Mutating an antibody Fv against a Pleurotus MYND-type domain-containing protein

Target sequence: MIPAASPGQETSVRQECKKLSFQALQTAHSGNHCAAEQLYLRIVRTKTCVFGAQSVETAASHNALGELYVKMNRLAEAESEFMTAVGIRSRAGPDHVFDAAVSRENLAQVYEMTRRILAAKNMRLLGAPNKILCAYYYCPRAVLSIVQLSTCGQCKAVFYCSDACQLKDWKPRHKRFCKAM

Starting Fv: VH: EVQLQESGPSLVKPSQTLSLTCSVTGDSLTNSYWSWIRKFPGNKLEYMGYIFSEEDIYYHPSLKSRISITRDTSKNQYYLQLNSVTTEDTATYYCASLSGDVWGAGTTVTVSS VL: DIVLTQSPATLSVTPGDSVSLSCRASQSIGFVLHWYQQKSHESPRLLIKYTSMLDSGIPSRFSGSGSGTDFTLSINSVETEDFGMYFCQQSTTDVLTFGGGTKLEIK

In silico complex, binder last:
């Protein structure tokens, strides 16, 4: 029924979606979050049609849209988008382990923001034993083993690769949401 | 490959302490979070708690005053202690990974005088 | 505490039927709902995590859906090995609770 996209069509769509994604980022940076949302929704629809709803290409756009919704404080929408990304990326195989961990950490931070601390911990622990990210956004990226990480001593639900990353994440983010468990 | 096996007494008298051992093979105890779950007569499940380390332990609030979960990494075992038991603690006790991917076979404990 | 109410308590079907099992939460739990299966004389087994994520090795005839307070486990074309107890569990708060279970049995 529906013809499969040719290799040339897929390449053209990737280039167009890359341009739209860059535009969406610039639009969001300028403060026009509603316009950025519309651009990301267009990207998700296009990738769904060309690569499939369960593709890693589509998952990347769900993750990006979730990040925008966090900035807009639309946490229910962010949760839904990150859940979609986690579901796809967790099945995507070893080449996508890092990206799956990124989406799990993003979703866990939404749970943290909505005061669902145990849910946040358990989402991070879906990567146990060796596919867990440090929660500090600017940490040099690698998935780590649970034995290489330490938790916040108060909530025990956020994992850090070092005291430096924990300190850097405290005031800008974690302090507002940390609750003793 | 990871296997869990519960062991301990099948009969405990009221007011005594129930003590169970979970032996873990196929993985190091330090690599995961490990839990205790029990199933009452009538198919009601209760999540009792978990341990990662002595600084990272969770107890269900309804049990917090009488439960202790500990571990011995040299034996690759973790333990449940439940103090001051009553007949309402009669259940099948399971050890499991926190994720729920791996479970022991369970051990039935009856509390009766 | 969050109460999970499962219905029906017992569901009698013939192999090949498609079925849906309900779990209703006393307050919104978002997507933080998990499903377990326990067959006779076996330990529980995780089927689905976070509403719809199939655990590794679980057949694709199992699926999960829902959000908020109403959740469904679906089995498309029940097989003879699927009979047993099914439990939902939530982990939204630090008081983890299970539903009362649904027994899936042969008609």
């Amino acid at each position: 029924m529906i013809p499969a996209a040719s290799p040339g069509q897929e390449t053209s769509v990737r280039q167009e979606c890359k341009k739209l994604s860059f535009q969406a980022l610039q639009t969001a940076h300028s403060g026009n979050h509603c316009a950025a949302e519309q651009l990301y929704l267009r990207i998700v629809r296009t990738k769904t049609c060309v690569f499939g709803a369960q593709s890693v290409e589509t998952a990347a756009s769900h993750n990006a849209l979730g990040e925008l919704y966090v900035k807009m404080n639309r946490l229910a929408e962010a949760e839904s988008e990150f859940m979609t990304a986690v579901g796809i990326r967790s099945r995507a195989g070893p080449d996508h382990v890092f990206d799956a961990a990124v989406s799990r950490e993003n979703l866990a931070q939404v749970y943290e923001m909505t005061r669902r601390i145990l849910a946040a911990k358990n989402m991070r622990l879906l990567g146990a034993p060796n596919k867990i990210l440090c929660a500090y956004y600017y940490c040099p990226r690698a998935v780590l083993s649970i034995v290489q990480l330490s938790t916040c001593g108060q909530c025990k639900a956020v994992f850090y690769c070092s005291d430096a990353c924990q300190l850097k994440d405290w005031k800008p983010r974690h302090k507002r949401f940390c609750k003793a468990m | 490959e990871v296997q869990l096996q519960e062991s301990g007494p099948s009969l405990v008298k009221p007011s005594q302490t129930l003590s169970l051992t979970c032996s873990v093979t196929g993985d190091s105890l330090t690599n995961s979070y490990w839990s205790w779950i029990r199933k009452f007569p009538g198919n009601k499940l209760e999540y009792m708690g978990y341990i990662f380390s002595e600084e990272d332990i969770y107890y269900h609030p309804s049990l917090k005053s009488r439960i202790s979960i500990t571990r011995d990494t040299s034996k690759n075992q973790y333990y449940l202690q439940l103090n001051s038991v009553t007949t309402e603690d009669t259940a099948t006790y399971y050890c499991a990974s926190l994720s729920g991917d791996v479970w022991g076979a369970g051990t039935t404990v009856t509390v009766s005088s | 505490d969050i109460v999970l109410t499962q219905s029906p308590a017992t569901l009698s079907v013939t192999p090949g039927d498609s079925v849906s099992l309900s779990c209703r939460a006393s307050q919104s739990i978002g997507f933080v709902l998990h499903w377990y299966q326990q067959k006779s004389h076996e330990s529980p087994r995780l089927l689905i995590k976070y509403t719809s994520m199939l655990d590794s090795g679980i057949p694709s005839r199992f699926s999960g859906s829902g959000s908020g307070t109403d959740f469904t486990l679906s089995i498309n074309s029940v097989e003879t090995e699927d009979f047993g107890m099914y439990f939902c569990q939530q982990s939204t708060t630090d008081v983890l609770t299970f539903g009362g279970g649904t027994k899936l049995e042969i008609k």

The site is largely helical. The light chain covers a mostly hydrophobic patch of target Met83, Tyr111, Ala119, Met123 and Leu126, bordered by Glu79 and Arg116. The heavy chain meets target Lys121, Leu125, Ile146 and Lys156, and both chains touch Leu118.

Below, binder residues are marked heavy-chain or light-chain, and unmarked residues are the target's. Numbering is sequential along each chain. All structures and binding outcomes here are computed predictions, not measurements. Each step mutates the parent, the best design so far.

Problem 1. Light-chain Met53 rests on Val86, and light-chain Asp94 grazes Leu118. What is the predicted effect of M53H with D94L on binding?

Solution. Negative, so the parent stays. The histidine hydrogen-bonds to the Met83 backbone and the leucine reaches Met181, but light-chain Tyr50 loses Leu126. Disturbed packing on the hydrophobic patch may outweigh the gains.

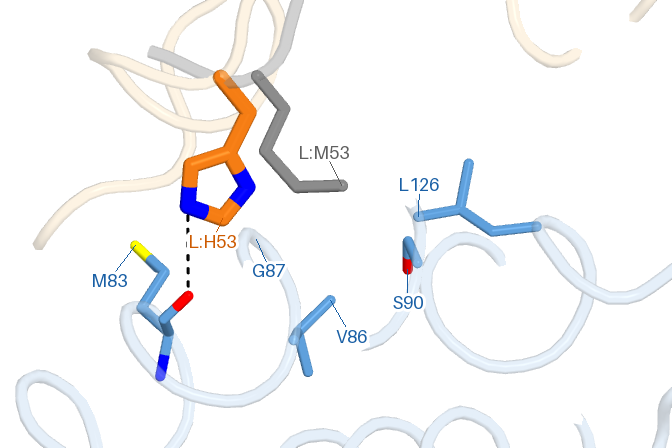
Light-chain M53H near Met83 and Val86, with the old side chain gray, the new one orange and target residues blue. These views use one predicted model apiece and draw its polar contacts as dashes; the text counts only contacts that most of the models share.

Problem 2. Heavy-chain Phe52 touches Ile146, and light-chain Phe31 covers Glu79, Ser80 and Met83. Light-chain Tyr50 sits among Met83, Tyr111, Met123 and Leu126, hydrogen-bonding to the backbone of Ala119 and Met123. Is heavy-chain F52R with light-chain F31Y and Y50G predicted to improve binding, or to be a liability?

Solution. It is a liability, and is dropped. The binder shifts, bringing the new tyrosine against Met83, Val86, Gly87 and Met123, while the glycine and arginine hardly reach the target. The added tyrosine probably cannot replace the one removed.

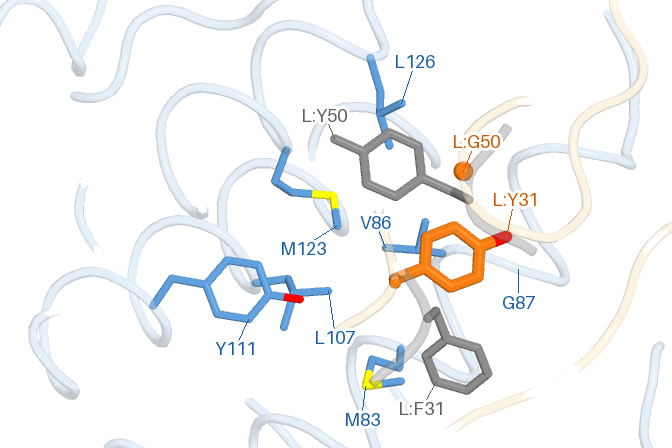
Light-chain F31Y and Y50G near Met83, Tyr111 and Met123, with the parent overlaid on the new pose.

Problem 3. Light-chain Tyr50 occupies the hydrophobic patch, and light-chain Ser91 skims Leu118, Ala119 and Asn122. True or false: Y50R with S91G costs predicted binding.

Solution. True, and the loss is large, so the parent stays. The variant cannot be placed reliably, leaving its contacts unknown. A charge among nonpolar side chains is a plausible cause, though glycine may also loosen CDR-L3.

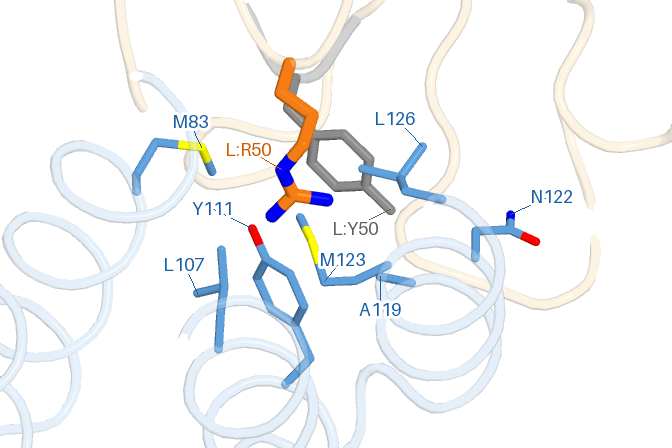
Light-chain Y50R overlaid on the parent's pose, near Met83, Tyr111 and Met123.

Problem 4. Heavy-chain Tyr50 touches Leu118 and hydrogen-bonds to Lys121, while light-chain Tyr50 lies on the patch. Statement: heavy-chain Y50R with light-chain Y50A impairs modelled recognition. True?

Solution. True, and neither is kept. In a shifted pose, the arginine bonds to Asn122 but lies near the positive Lys121, and the alanine holds no lasting contact. Repulsion and lost aromatic packing may both contribute.

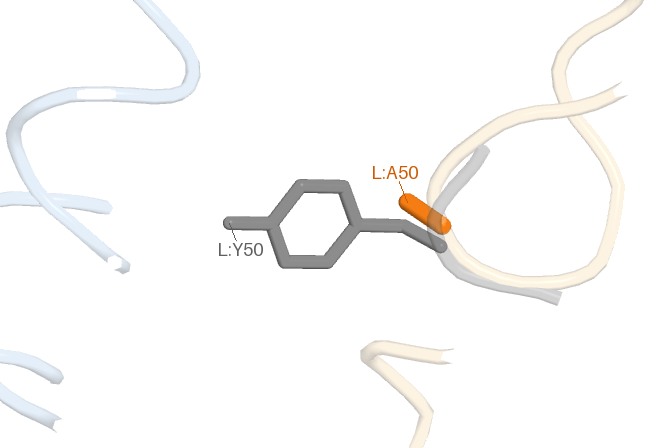
Light-chain Y50A, with the parent overlaid on the new pose and no target residue near enough to draw.

Problem 5. Heavy-chain Glu55 makes a backbone hydrogen bond to Lys156, and light-chain Tyr50 nestles against Met123 and its neighbors. Please say whether E55I with Y50N tends to improve or spoil predicted binding.

Solution. It spoils it badly, and is discarded. The isoleucine only brushes Lys156, and the asparagine only Leu126. Asparagine is probably too small and polar for the patch, although the mutations are not tested separately.

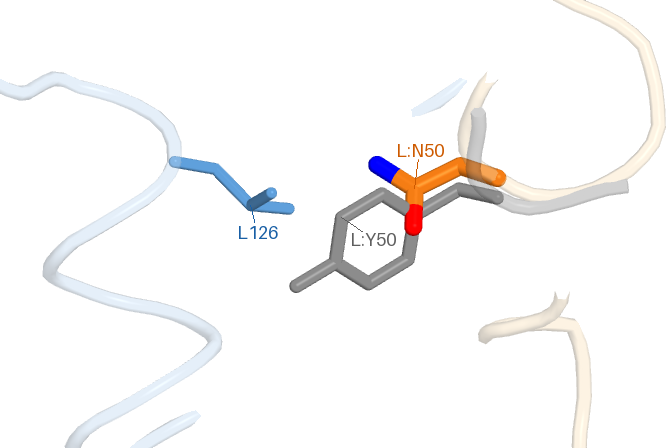
Light-chain Y50N near Leu126, with the parent overlaid on the new pose.

Problem 6. Heavy-chain Asp56 forms a salt bridge with Lys121, and light-chain Tyr50 spans the patch. How does D56F with Y50V affect predicted binding?

Solution. Negatively, by a wide margin, so the parent stands. No dependable pose emerges. Phenylalanine cannot pair with a charge as aspartate does, and valine lacks tyrosine's reach, so both chains may lose an anchor.

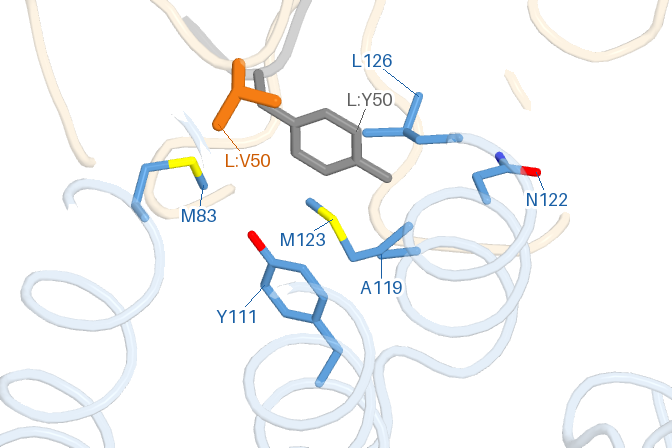
Light-chain Y50V overlaid on the parent's pose, near Met83, Met123 and Leu126.

Problem 7. Heavy-chain Phe52 meets Ile146, heavy-chain Glu55 bonds to Lys156, and light-chain Gly30 grazes Glu79 and Arg116. Are F52M, E55W and G30H together expected to improve binding, or are they a liability?

Solution. They are a serious liability, and are dropped. Yet the methionine retains Ile146, the tryptophan keeps the backbone bond and leans on Lys156, and the histidine meets Glu79. These contacts do not explain the loss.

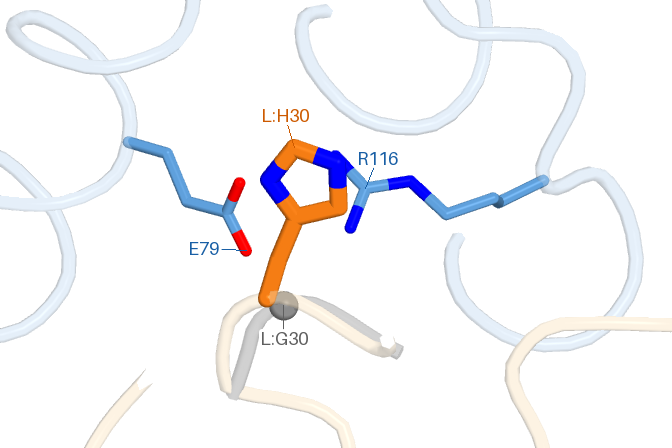
Light-chain G30H beside Glu79 and Arg116.

Problem 8. Heavy-chain Tyr50 holds Leu118 and Lys121, heavy-chain Phe52 touches Ile146, and light-chain Tyr50 bonds to the patch's backbone. True or false: heavy-chain Y50N and F52V with light-chain Y50F cost predicted binding.

Solution. True; much is lost, and the parent remains. The phenylalanine still fills the patch but has no hydroxyl for hydrogen bonding, and both smaller heavy-chain residues largely lose contact. Any of these losses could matter.

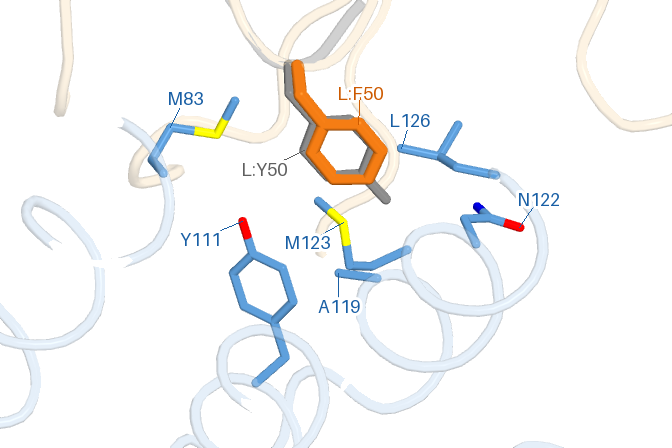
Light-chain Y50F among Met83, Tyr111, Ala119 and Met123.

Problem 9. Heavy-chain Asn31, in CDR-H1, lightly touches Pro129, Ile146 and Val147. Statement: N31F impairs modelled recognition. True?

Solution. True, so it is not kept. The ring settles on Val147, but heavy-chain Tyr33 loses Ile146, suggesting that the added bulk displaces a more useful contact.

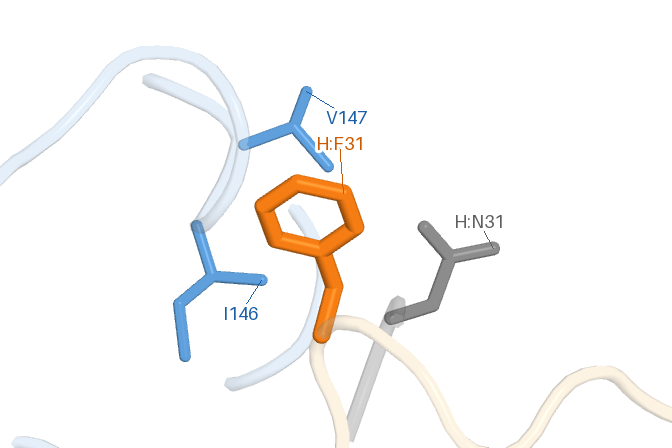
Heavy-chain N31F beside Ile146 and Val147.

Problem 10. Heavy-chain Phe52 rests on Ile146, heavy-chain Leu98 skims Asn122 and Leu125, and light-chain Phe31 covers Glu79, Ser80 and Met83. Please say whether F52Y, L98M and F31L together tend to improve or spoil predicted binding.

Solution. They improve it, and all three enter the parent. The tyrosine keeps Ile146, the methionine presses on Leu125, and the leucine touches Met83 and Glu79, adding a backbone hydrogen bond to the latter. Methionine's flexible reach and leucine's smaller size may give a closer fit, but no single mutation can be credited.

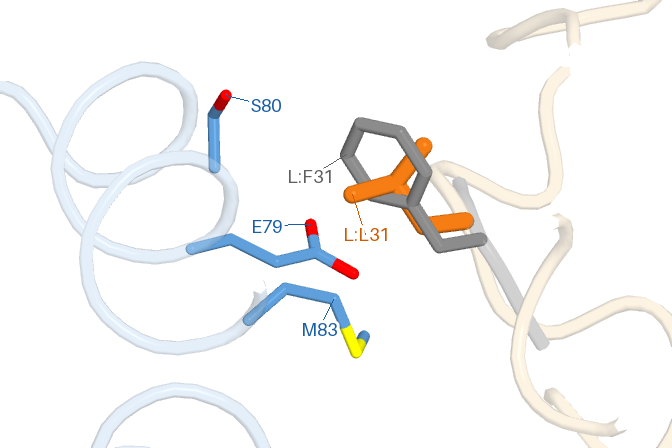
Light-chain F31L beside Glu79, Ser80 and Met83.

Problem 11. Heavy-chain Tyr52 contacts Ile146, and light-chain Thr93 just reaches Leu118. What is the predicted effect of Y52W with T93F on binding?

Solution. Negative, so the step 10 parent stays. The tryptophan keeps Ile146, the phenylalanine meets Arg115 and Arg116, and CDR-L3 gains backbone hydrogen bonds. However, heavy-chain Tyr50 loses its packing against Leu118 and Lys121, which may be the price of two larger side chains.

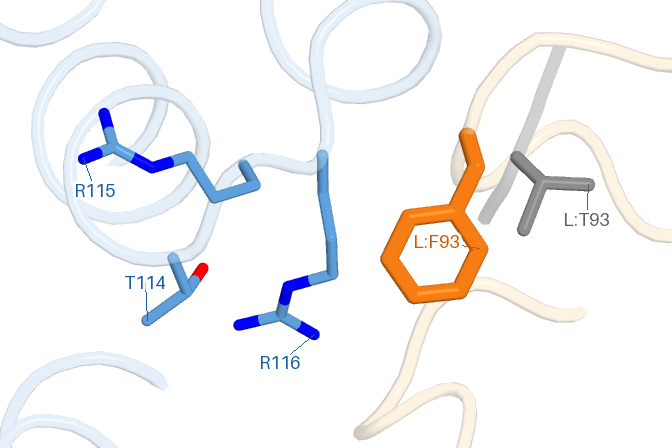
Light-chain T93F near Thr114, Arg115 and Arg116.

Problem 12. Light-chain Leu96, in CDR-L3, lies against Leu118. Does L96V improve predicted binding, or is it a liability?

Solution. It improves it, and is carried forward. Valine scarcely touches Leu118, but light-chain Ser91 gains hydrogen bonds to Asn122 and the Ala119 backbone, and light-chain Ile29 gains a backbone bond to Arg116. The shorter side chain probably lets its neighbors settle closer.

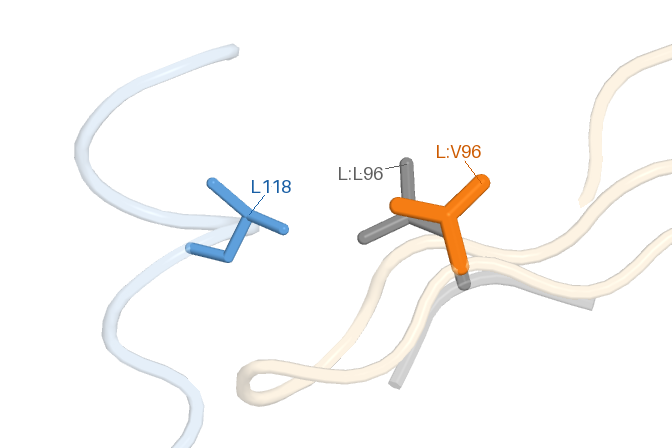
Light-chain L96V beside Leu118.

Problem 13. Heavy-chain Ser99, in CDR-H3, has no consistent target contact, and light-chain Gly30 grazes Glu79 and Arg116. True or false: S99L with G30E costs predicted binding.

Solution. False; predicted binding rises, and both join the parent. The leucine lies against Asn122 and Leu126, while the glutamate forms a salt bridge with Arg116 and a hydrogen bond to Thr114. Together these gains seem to outweigh the glutamate's closeness to the negative Glu79.

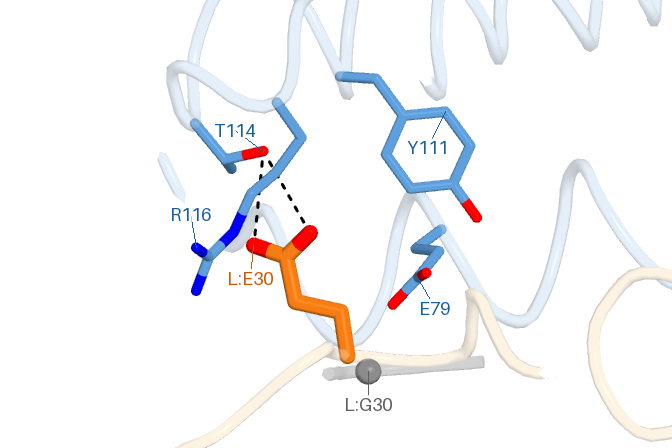
Light-chain G30E among Glu79, Thr114 and Arg116.

Problem 14. Heavy-chain Tyr52 touches Ile146, while heavy-chain Asp56 pairs with Lys121 and rests on Lys156. Statement: Y52F with D56T impairs modelled recognition. True?

Solution. True, severely, and the parent is unchanged. The complex is too uncertain for contacts to be read. Since the starting design accommodates heavy-chain Phe52, losing the salt bridge is the likelier cause, echoing step 6.

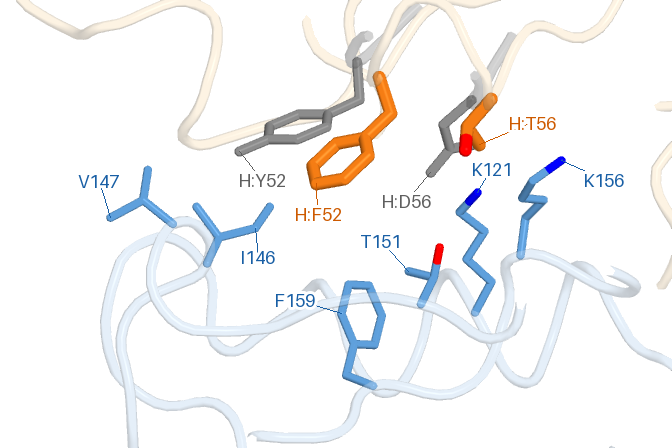
Heavy-chain D56T and Y52F overlaid on the parent's pose, near Lys121, Ile146 and Lys156.

Problem 15. Heavy-chain Tyr52 meets Ile146, and heavy-chain Leu99 covers Asn122 and Leu126. Light-chain Thr92 touches Arg116 and bonds backbone to backbone with Ile117, Leu118 and Ala119. Please say whether Y52F, L99T and T92N together tend to improve or spoil predicted binding.

Solution. They spoil it, and are dropped. The phenylalanine keeps Ile146, but the threonine merely brushes Leu125, and the asparagine trades the backbone bonds for a hydrogen bond to Arg116. Reduced CDR-H3 packing and lost backbone pairing are both plausible causes.

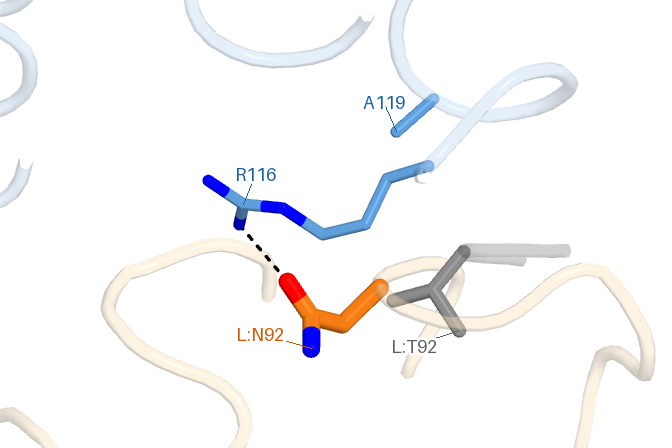
Light-chain T92N near Arg116 and Ala119.

The best design comes from step 13 and is predicted to bind far better than the start. It carries heavy-chain F52Y, L98M and S99L with light-chain G30E, F31L and L96V.

Final Fv: VH: EVQLQESGPSLVKPSQTLSLTCSVTGDSLTNSYWSWIRKFPGNKLEYMGYIYSEEDIYYHPSLKSRISITRDTSKNQYYLQLNSVTTEDTATYYCASMLGDVWGAGTTVTVSS VL: DIVLTQSPATLSVTPGDSVSLSCRASQSIELVLHWYQQKSHESPRLLIKYTSMLDSGIPSRFSGSGSGTDFTLSINSVETEDFGMYFCQQSTTDVVTFGGGTKLEIK

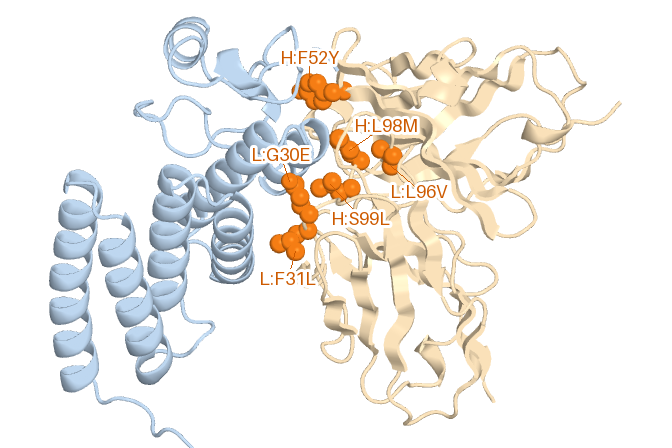
The final complex, with the target pale blue, the binder pale orange and side chains that differ from the start as orange spheres.

The predictions favor a binder with light-chain Tyr50 laying its ring on the hydrophobic patch and hydrogen-bonding to the backbone there, and with heavy-chain Asp56 and Tyr50 holding Lys121. Every variant replacing one of these fares worse, though always alongside other mutations.

Around this core, the favored combinations place aliphatic side chains from heavy-chain positions 98 and 99 against Leu125 and Leu126, and tyrosine from heavy-chain 52 against Ile146. On the light chain they have leucine at 31 for Met83, an acid at 30 for Arg116, threonine at 92 along the target backbone, and a compact valine at 96. The predictions argue against small or charged residues on the patch, positive charge beside Lys121, and extra aromatic bulk at heavy-chain 31, and perhaps at heavy-chain 55 and light-chain 93, even where it adds contacts.